The starting design was an antibody Fv directed at an XRE family transcriptional regulator from an unclassified Caudoviricetes phage. All structures and binding effects described here were predicted by computation, and none was measured in the laboratory.

Target sequence: MTKKHNIKIELEEMMWKRRIKSVNQLSKMTGLARTTITRILKGEAEQISFETLEKLCDVLQCDVADLIVRRKDEVS

Starting design: VH: EVQLLESGGGLVQPGGSLRLSCAASGFTIDRYIMSWVRQAPGKGLEWVSAISGYRGETYYADSVKGRFTISRDNSKNTLYLQMNSLRAEDTAVYYCAKVTLEPIYWGQGTLVTVSS VL: DIQMTQSPSSLSASVGDRVTITCRASQSIDTFLNWYQQKPGKAPKLLIYAASSLQSGVPSRFSGSGSGTDFTLTISSLQPEDFATYYCQQNYDPYSITFGQGTKVEIK

This is the structural model for those sequences.
């Protein structure tokens, strides 16, 4: 995909910070489907519901700003 | 299929510079922590440098701080290691690694030889 | 950085022997510990992740145990293809993935 989006969801590093070791573990803790979590981890999710954000933030004990990241454009 | 292809190794004199590249395919490089790991001939594995996922924060082993710079070009899906002020002890095979909670994926390595 | 200390540095064993390699971390790393096998001229190959989980395609004679600071890789019945160097590696700090110095296993 050549279209650039600089707003991203940083899930795996947040899981690491909370010592959540697997997609299965996060799925059980949040009640989210494993496929939903996997799509976010693979960077394939382009939308996320407020409900999903709230579940992730509650389990990861973080704010939305910890999950949603504006990445820097490294080309310029 | 995940592939990591290192290149740019070669022979260089002490004090010289070299830029390593790691072309990634099968995944988007800035989704994951990427690392450089090296192995001197007949020696063990040594972590060198890392760059975080989307945030792009950089990390260095004490042995290379101030001399090496990790970077990436997301449009080319390529990781780099700029190596300056090279020393004989920097002689090693350099591996590019994709770091995940699951198995780490490794490249094939590229040899850097620092010799007068 | 988290220091990883392996023991022994090398060992010789016969086919069929039980081989045990230990790894100690300088601080608690929970179960964030991987084991790799490396043969000359090849990149490291993952055997065990999360201290005790067997990687797909790895023979069941390989097993890992431990948590916190002390970890063990066991080969229950050494085979000729198991001669290699083995490394432990922590990913408790994913930004500084450090390795043990390695254990060379030689077959008599």
């Amino acid at each position: 995909m050549t279209k650039k989006h600089n707003i991203k969801i940083e899930l795996e590093e947040m899981m690491w910070k909370r010592r959540i070791k697997s997609v299965n573990q996060l799925s059980k803790m949040t009640g989210l489907a494993r496929t939903t979590i996997t799509r976010i981890l693979k960077g394939e999710a382009e939308q996320i519901s407020f409900e999903t954000l709230e579940k992730l933030c509650d389990v990861l004990q973080c704010d939305v700003a910890d999950l949603i990241v504006r990445r820097k454009d490294e080309v310029s | 299929e995940v592939q990591l292809l290192e290149s740019g190794g070669g022979l260089v004199q002490p004090g010289g510079s070299l830029r390593l590249s790691c072309a990634a395919s099968g995944f988007t490089i800035d989704r994951y922590i990427m690392s450089w790991v090296r192995q001197a001939p007949g020696k063990g594995l040594e972590w060198v440098s890392a760059i975080s996922g989307y945030r792009g924060e950089t990390y260095y082993a004490d042995s290379v701080k101030g001399r090496f710079t990790i970077s990436r070009d997301n449009s080319k899906n390529t990781l780099y290691l700029q190596m300056n002020s090279l020393r004989a002890e920097d002689t090693a095979v350099y591996y590019c690694a994709k770091v995940t909670l699951e198995p780490i994926y490794w490249g094939q390595g590229t040899l850097v030889t620092v010799s007068s | 950085d988290i220091q990883m200390t392996q023991s022994p540095s090398s060992l010789s064993a016969s086919v069929g022997d039980r081989v045990t390699i230990t790894c100690r971390a300088s601080q608690s790393i929970d179960t964030f510990l991987n084991w790799y096998q490396q043969k000359p001229g090849k990149a490291p190959k993952l055997l065990i992740y999360a201290a005790s989980s067997l990687q797909s395609g790895v023979p069941s004679r390989f097993s890992g145990s431990g948590s916190g600071t002390d970890f063990t890789l066991t080969i229950s019945s050494l085979q000729p293809e198991d001669f290699a160097t083995y490394y432990c590696q922590q990913n408790y700090d994913p930004y500084s993935i450090t390795f043990g110095q390695g254990t060379k296993v030689e077959i008599k």

Numbering is sequential along each chain. Antibody residues are labelled heavy or light, and all others belong to the target.

The helical target residue W16 sat among heavy I33, V99 and L101 and light F32, N91 and P94. The light chain also met R19 and K21, with light D30 forming a salt bridge to the latter. In CDR-H2, heavy Y54 lay across K8, I9, E10 and V69. Heavy D30 and the framework residue heavy R72 formed salt bridges with R71 and E74, respectively. Each step was compared with the baseline, the best design up to that point.

## Step 1: heavy R55N

Heavy R55N was disfavored by the calculation. The arginine, in CDR-H2, had hydrogen-bonded to the D66 backbone and rested against V69. Asparagine may be too short to do the same, but the variant could not be placed reliably on the target, so its contacts remained unknown.

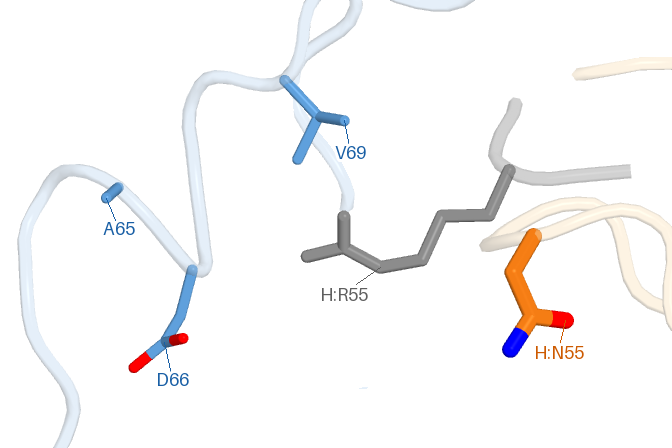
Heavy R55N is shown near A65, D66 and V69, with the old side chain in gray, the new one in orange and target residues in blue. Here and below, any dashes link polar atoms that lie close in one sampled model; some don't hold up in repeat predictions, and the text doesn't count them.

## Step 2: heavy R31L

Heavy R31L, in CDR-H1, was predicted to stabilize the complex and entered the baseline. The arginine had contacted K42 and G43, with a hydrogen bond to the K42 backbone, whereas leucine lay against K8 and K42. Heavy Y54 also shifted its contacts from I9 and E10 to N6 and I7. Removing a positive charge near target lysines, while offering a nonpolar surface to their aliphatic stems, plausibly outweighed the lost bond.

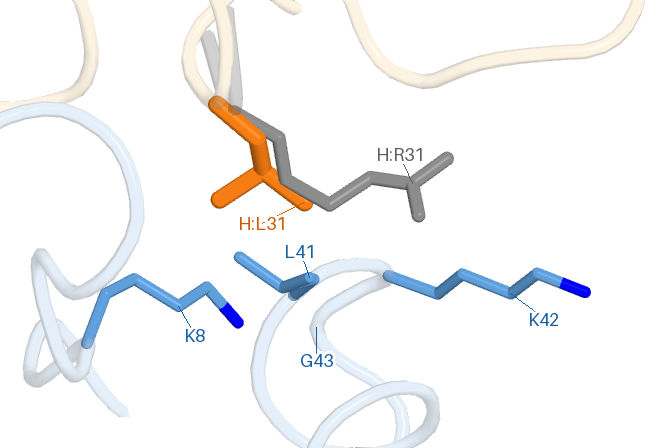
Heavy R31L is shown with K8, L41, K42 and G43.

## Step 3: heavy Y54H, light F32Y and Y95D

Together, heavy Y54H, light F32Y and light Y95D were strongly disfavored by the calculation. The original residues had contacted the N6–K8 stretch, the patch around W16, and E13, respectively. An aspartate replacing the hydrogen-bond donor to E13 could repel that glutamate. However, no dependable binding geometry emerged, and the cause was unresolved.

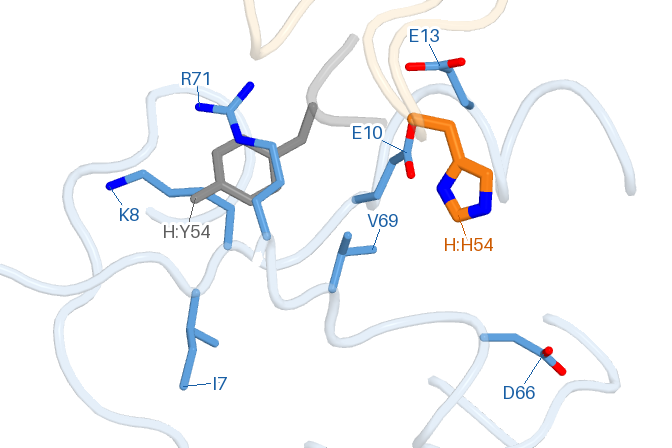
Heavy Y54H is shown near K8, E10, V69 and R71, with the variant laid onto the earlier design's pose.

## Step 4: heavy Y32H and Y54L, light F32W

The combination of heavy Y32H, heavy Y54L and light F32W was computed to be favorable and became the baseline. Heavy H32 hydrogen-bonded to E12, which the tyrosine had only grazed. Heavy L54 gave up the tyrosine's contacts with N6, I7 and R71 and settled against K8, E10 and V69. Light W32 presented a larger ring to the same partners, W16, R19 and K21. An approach between the like charges of heavy R72 and R71 also disappeared. Any of these changes could have contributed.

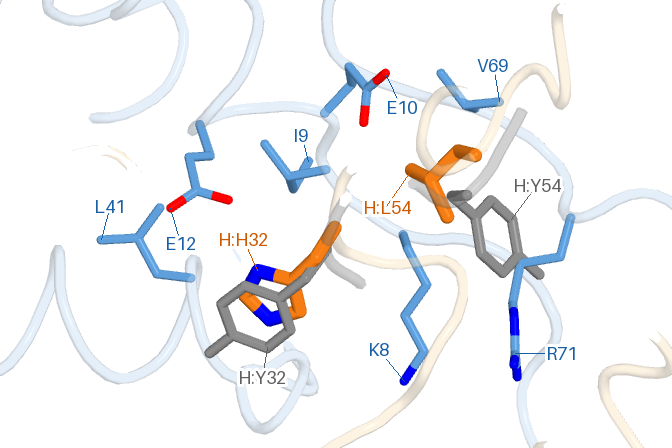
Heavy Y54L and Y32H are shown with K8, E10, E12 and V69.

## Step 5: heavy L31R and L54W, light P94I

Heavy L31R, heavy L54W and light P94I were predicted to destabilize the complex substantially. Heavy R31 added hydrogen bonds to the I9 and I40 backbones, heavy W54 spread to N6, I7 and R71, and light I94 stayed on W16. Meanwhile, heavy I33 and V99 lost W16, and heavy R72 again approached R71. The new contacts apparently did not compensate for the looser enclosure of W16.

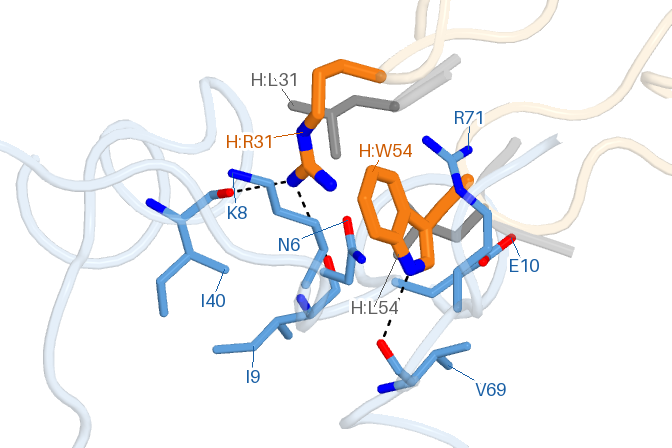
Heavy L54W and L31R are shown with N6, K8, I9, I40, V69 and R71.

## Step 6: light Y92W

Light Y92W was computed to be essentially neutral and was not adopted. Either ring at this CDR-L3 position lay against R19, and the hydrogen bond to R19 came from the antibody backbone, so the larger side chain added no evident interaction.

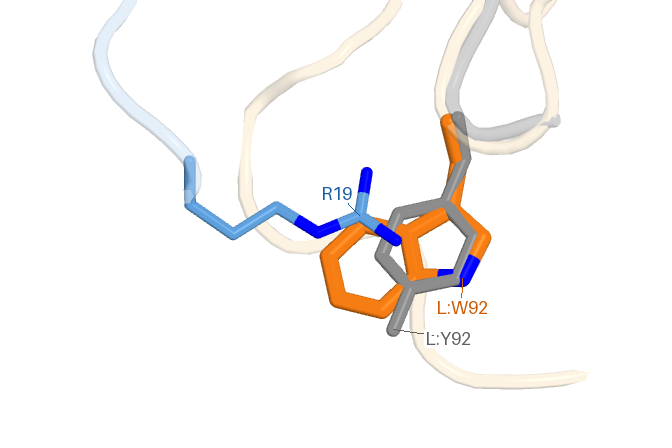
Light Y92W is shown beside R19.

## Step 7: heavy L54S

The calculation disfavored heavy L54S. Serine hydrogen-bonded to E10, used its backbone to bond to R71 and still touched V69, but it no longer reached K8. Heavy R55 also lost a backbone hydrogen bond to K72. The added polar contacts were probably a poor exchange for leucine's nonpolar coverage.

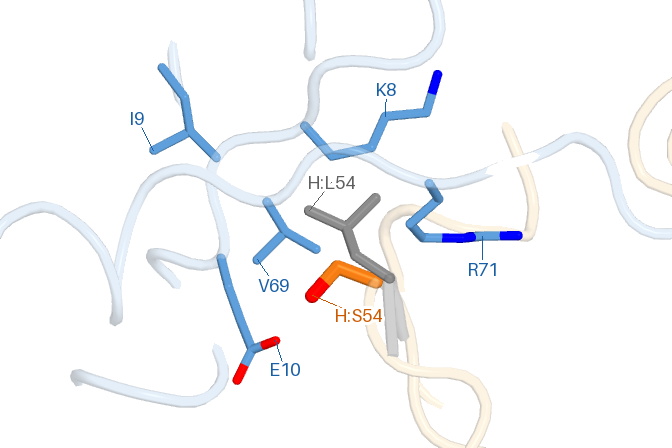
Heavy L54S is shown with K8, E10, V69 and R71.

## Step 8: heavy S52T

Heavy S52T was computed to be unfavorable. Serine and threonine alike made only marginal contact with E13. Elsewhere, heavy L31, L54 and R55 gained interactions, while heavy L101 lost its backbone hydrogen bond to E12. A branched side chain may have perturbed CDR-H2, but the contacts did not clearly explain the result.

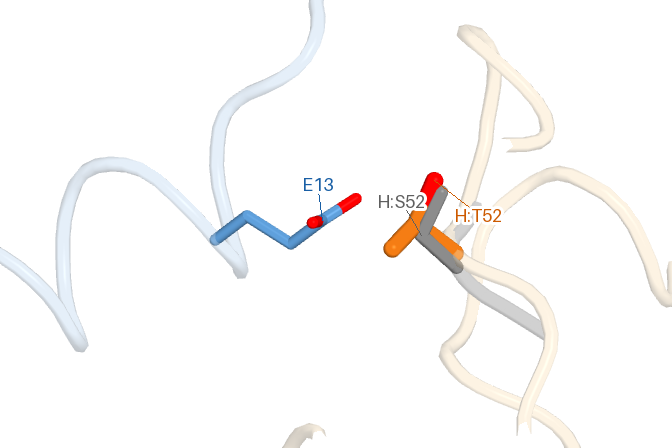
Heavy S52T is shown near E13.

## Step 9: heavy P103G, light T31D, Y92W and Y95F

Heavy P103G with light T31D, Y92W and Y95F was favored by the calculation, and the whole set was carried forward. Light D31 turned a hydrogen bond with K21 into a salt bridge. Light F95 stayed against E13 without the hydroxyl's hydrogen bond, light W92 remained on R19, and heavy position 103 had no consistent target contact before or after. Heavy L54 gained I9 and a backbone bond to E10, and heavy R55 bonded to the A65 backbone but lost a salt bridge with E10. Heavy L101 left E12.

The new charge pair with K21 was a plausible contributor, although it was never tested separately. Light Y92W had been neutral alone.

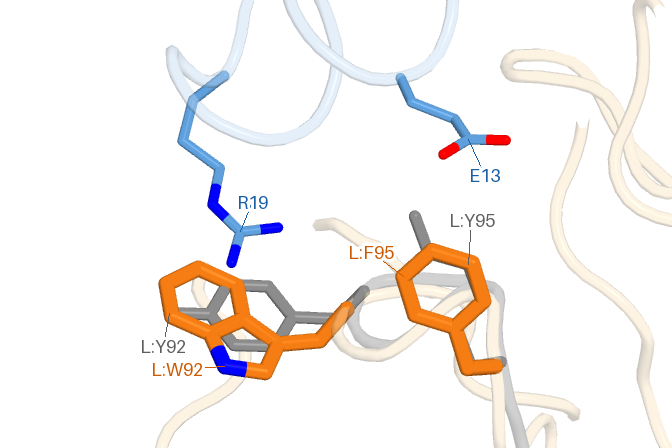
Light Y92W and Y95F are shown with R19 and E13.

## Step 10: heavy L31D, light W32F and W92F

A large destabilization was predicted for heavy L31D with light W32F and W92F. Heavy D31 kept K8 and gained a salt bridge to R71, and the phenylalanines retained the tryptophans' partners. Heavy L54 lost I9, and heavy R55 lost A65. Smaller rings or the cost of desolvating the aspartate may have mattered, but the modest contact changes did not account for the size of the effect.

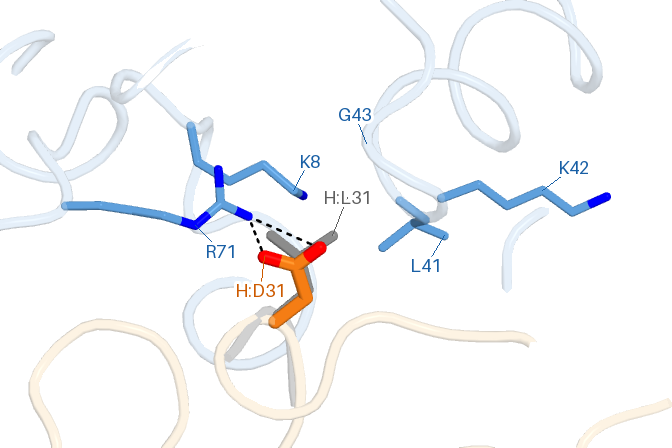
Heavy L31D is shown with K8, K42 and R71.

## Step 11: heavy G53N, L54F, V99I and L101M

Heavy G53N, L54F, V99I and L101M were jointly computed to be unfavorable. Heavy N53 added hydrogen bonds to E10 and E13, heavy I99 stayed on W16, and heavy M101 extended to M15. Heavy F54 traded I9 and E10 for N6 and I7. The bonds from heavy R55 to the A65 backbone and from heavy N74 to the K72 backbone were lost, and heavy R72 neared R71. Reseating of CDR-H2 and the adjacent framework may have outweighed the local gains.

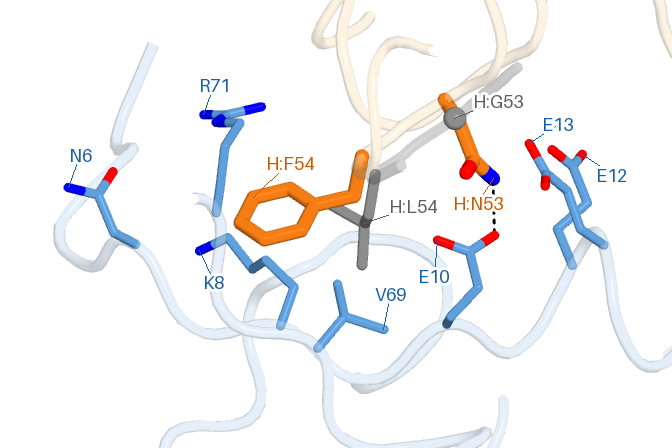
Heavy L54F and G53N are shown with N6, K8, E10, E13, V69 and R71.

## Step 12: heavy D30I, I33K and L54Y, light W92H

The calculation strongly disfavored heavy D30I, I33K and L54Y combined with light W92H. Heavy I30 could not form the salt bridge to R71 and only brushed E74. Heavy K33 lost E13 and placed a charged side chain against W16. Heavy Y54 reached N6 but left I9, while light H92 stayed on R19. The missing salt bridge and a lysine at a largely nonpolar site were both likely liabilities.

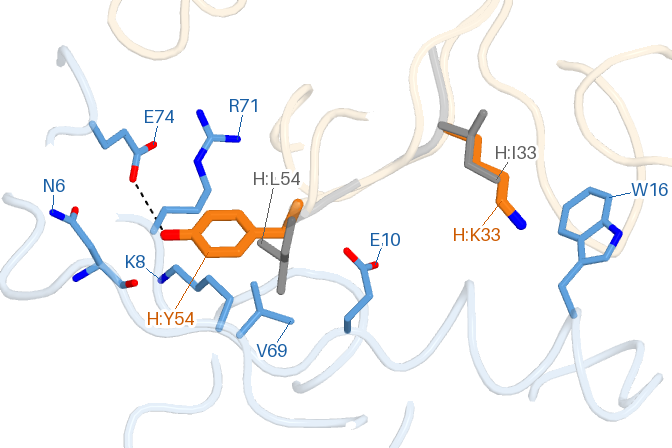
Heavy L54Y and I33K are shown with N6, K8, W16, V69 and R71.

## Step 13: heavy L31Y, S52I and G53R

Heavy L31Y, S52I and G53R were computed to be highly unfavorable. Heavy Y31 added G43, and heavy I52 remained marginal to E13. Heavy R53 formed salt bridges with E10 and E13 but came near the positive K17, and glycine's backbone bond to E13 was gone. Heavy I33 lost E13, and heavy L54 lost I9 and its backbone bond to E10, suggesting that the added bulk disturbed the close fit of CDR-H2.

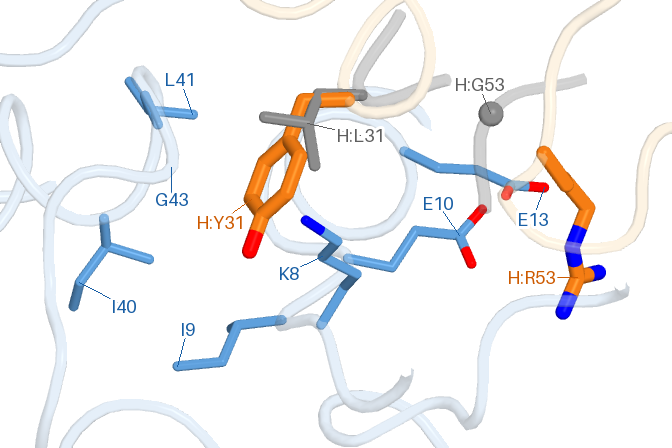
Heavy L31Y and G53R are shown with K8, E10, E13 and G43.

## Step 14: heavy D30H, R55K and L101E

Combining heavy D30H, R55K and L101E was predicted to destabilize the complex markedly. Histidine reduced the R71 salt bridge to a hydrogen bond. Lysine kept V69 but lacked arginine's bonds to the A65 and D66 backbones, consistent with a role for the guanidinium group. Glutamate stayed on W16, lost K21 and brought a negative charge near E12. Each mutation offered a possible cause.

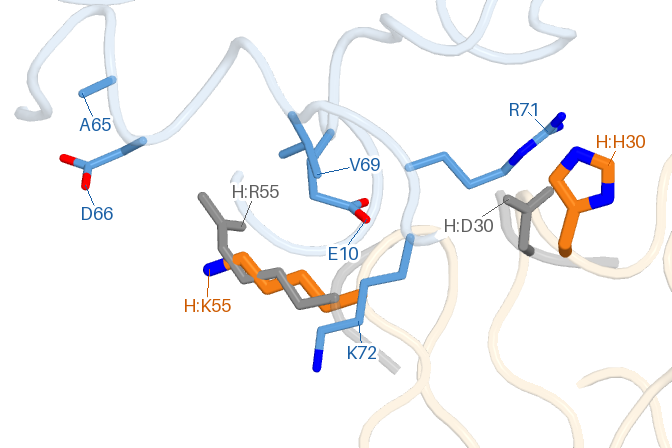
Heavy R55K and D30H are shown with A65, D66, V69 and R71.

## Step 15: heavy L31F, L54F and G56D, light P94K

Heavy L31F, L54F and G56D with light P94K were strongly disfavored by the calculation. The antibody shifted on the target. Heavy F31 added G43 and a backbone bond to K8, while heavy F54 exchanged I9 and E10 for N6 and I7. Heavy D56 lay near the like-charged E74, and light K94 sat against W16. The bonds from heavy H32 to E12 and heavy G53 to E13 were lost. Poorly placed charges and added bulk may both have contributed.

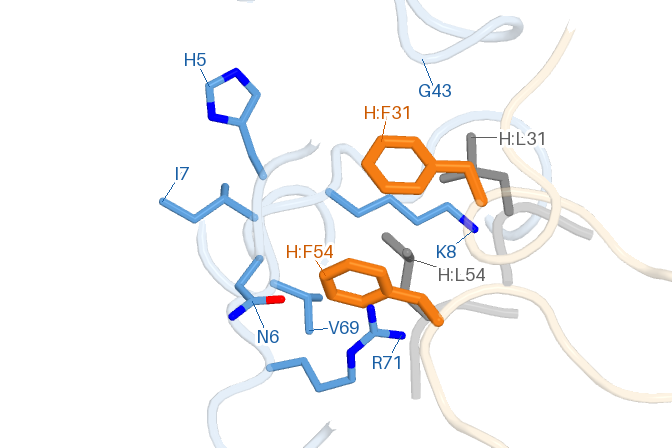
Heavy L54F and L31F are shown with N6, I7, K8, G43, V69 and R71.

## Step 16: heavy T100H and L101W, light W32N

Heavy T100H and L101W, together with light W32N, were computed to be very unfavorable. Heavy position 100 remained peripheral, and heavy W101 added I20 to the leucine's contacts. Light N32 hydrogen-bonded to K21 but no longer covered W16 or R19, and light N91 lost its backbone bond to W16. Opening this side of the W16 site was a likely, though not isolated, cause.

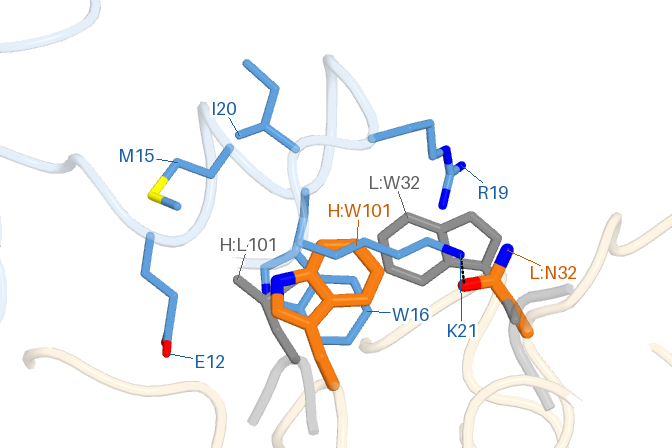
Heavy L101W and light W32N are shown with W16, R19, I20 and K21.

## Step 17: heavy L54R

Heavy L54R was predicted to destabilize the complex. Arginine formed a salt bridge with D66, and its backbone bonded to E13 and R71 as well as E10, but leucine's contacts with K8 and I9 were lost. Heavy R55 and N74 lost their bonds to A65 and K72, and heavy R72 approached R71. As with serine, polar gains apparently did not replace the nonpolar fit.

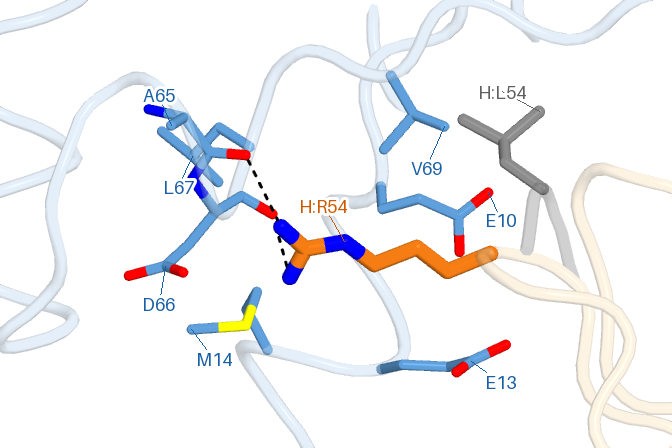
Heavy L54R is shown with E10, E13, D66 and V69.

## The resulting design

The best design was that of step 9, carrying heavy R31L, Y32H, Y54L and P103G and light T31D, F32W, Y92W and Y95F. The calculation strongly favored it over the start, and its interface was modelled with confidence.

Final design: VH: EVQLLESGGGLVQPGGSLRLSCAASGFTIDLHIMSWVRQAPGKGLEWVSAISGLRGETYYADSVKGRFTISRDNSKNTLYLQMNSLRAEDTAVYYCAKVTLEGIYWGQGTLVTVSS VL: DIQMTQSPSSLSASVGDRVTITCRASQSIDDWLNWYQQKPGKAPKLLIYAASSLQSGVPSRFSGSGSGTDFTLTISSLQPEDFATYYCQQNWDPFSITFGQGTKVEIK

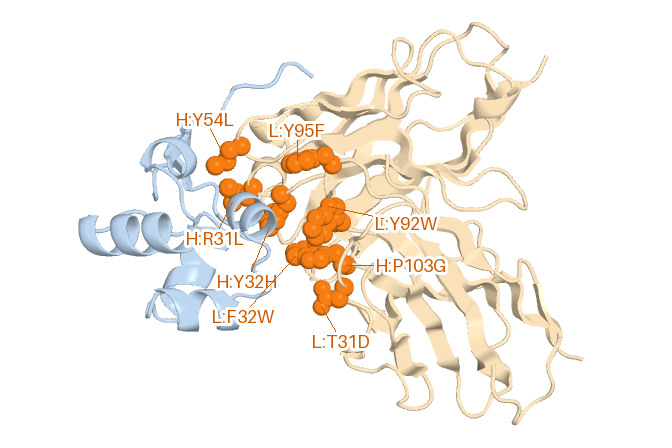
The final complex is shown with the target in pale blue, the antibody in pale orange and the side chains that differ from the start as orange spheres.

## What the predictions favored

The predictions favored a largely nonpolar enclosure for W16, supplied by heavy I33, V99 and L101 and light W32, N91 and P94, with aromatic light residues 92 and 95 against R19 and E13. On the heavy side, they favored leucine at position 31 against K8 and at position 54 across K8–E10 and V69. Single mutations supported leucine over arginine at both positions, and over serine at 54. They also supported keeping heavy S52, and more tentatively heavy R55, which bonded to the A65 and D66 backbones.

Around these sites, the best design paired heavy D30 with R71, heavy R72 with E74, light D31 with K21 and heavy H32 with E12, although no step isolated these pairs.

Evidence on what to avoid came mostly from combined mutations. Disfavored designs placed charged side chains against W16, acids near E12 or E74, larger residues at heavy 52 and 53, or a small polar residue at light 32. Reintroducing an aromatic at heavy 54 repeatedly accompanied a worse prediction and an approach of heavy R72 to R71. Added hydrogen bonds and salt bridges did not improve predicted binding in the designs that gave up the close fit of heavy L54.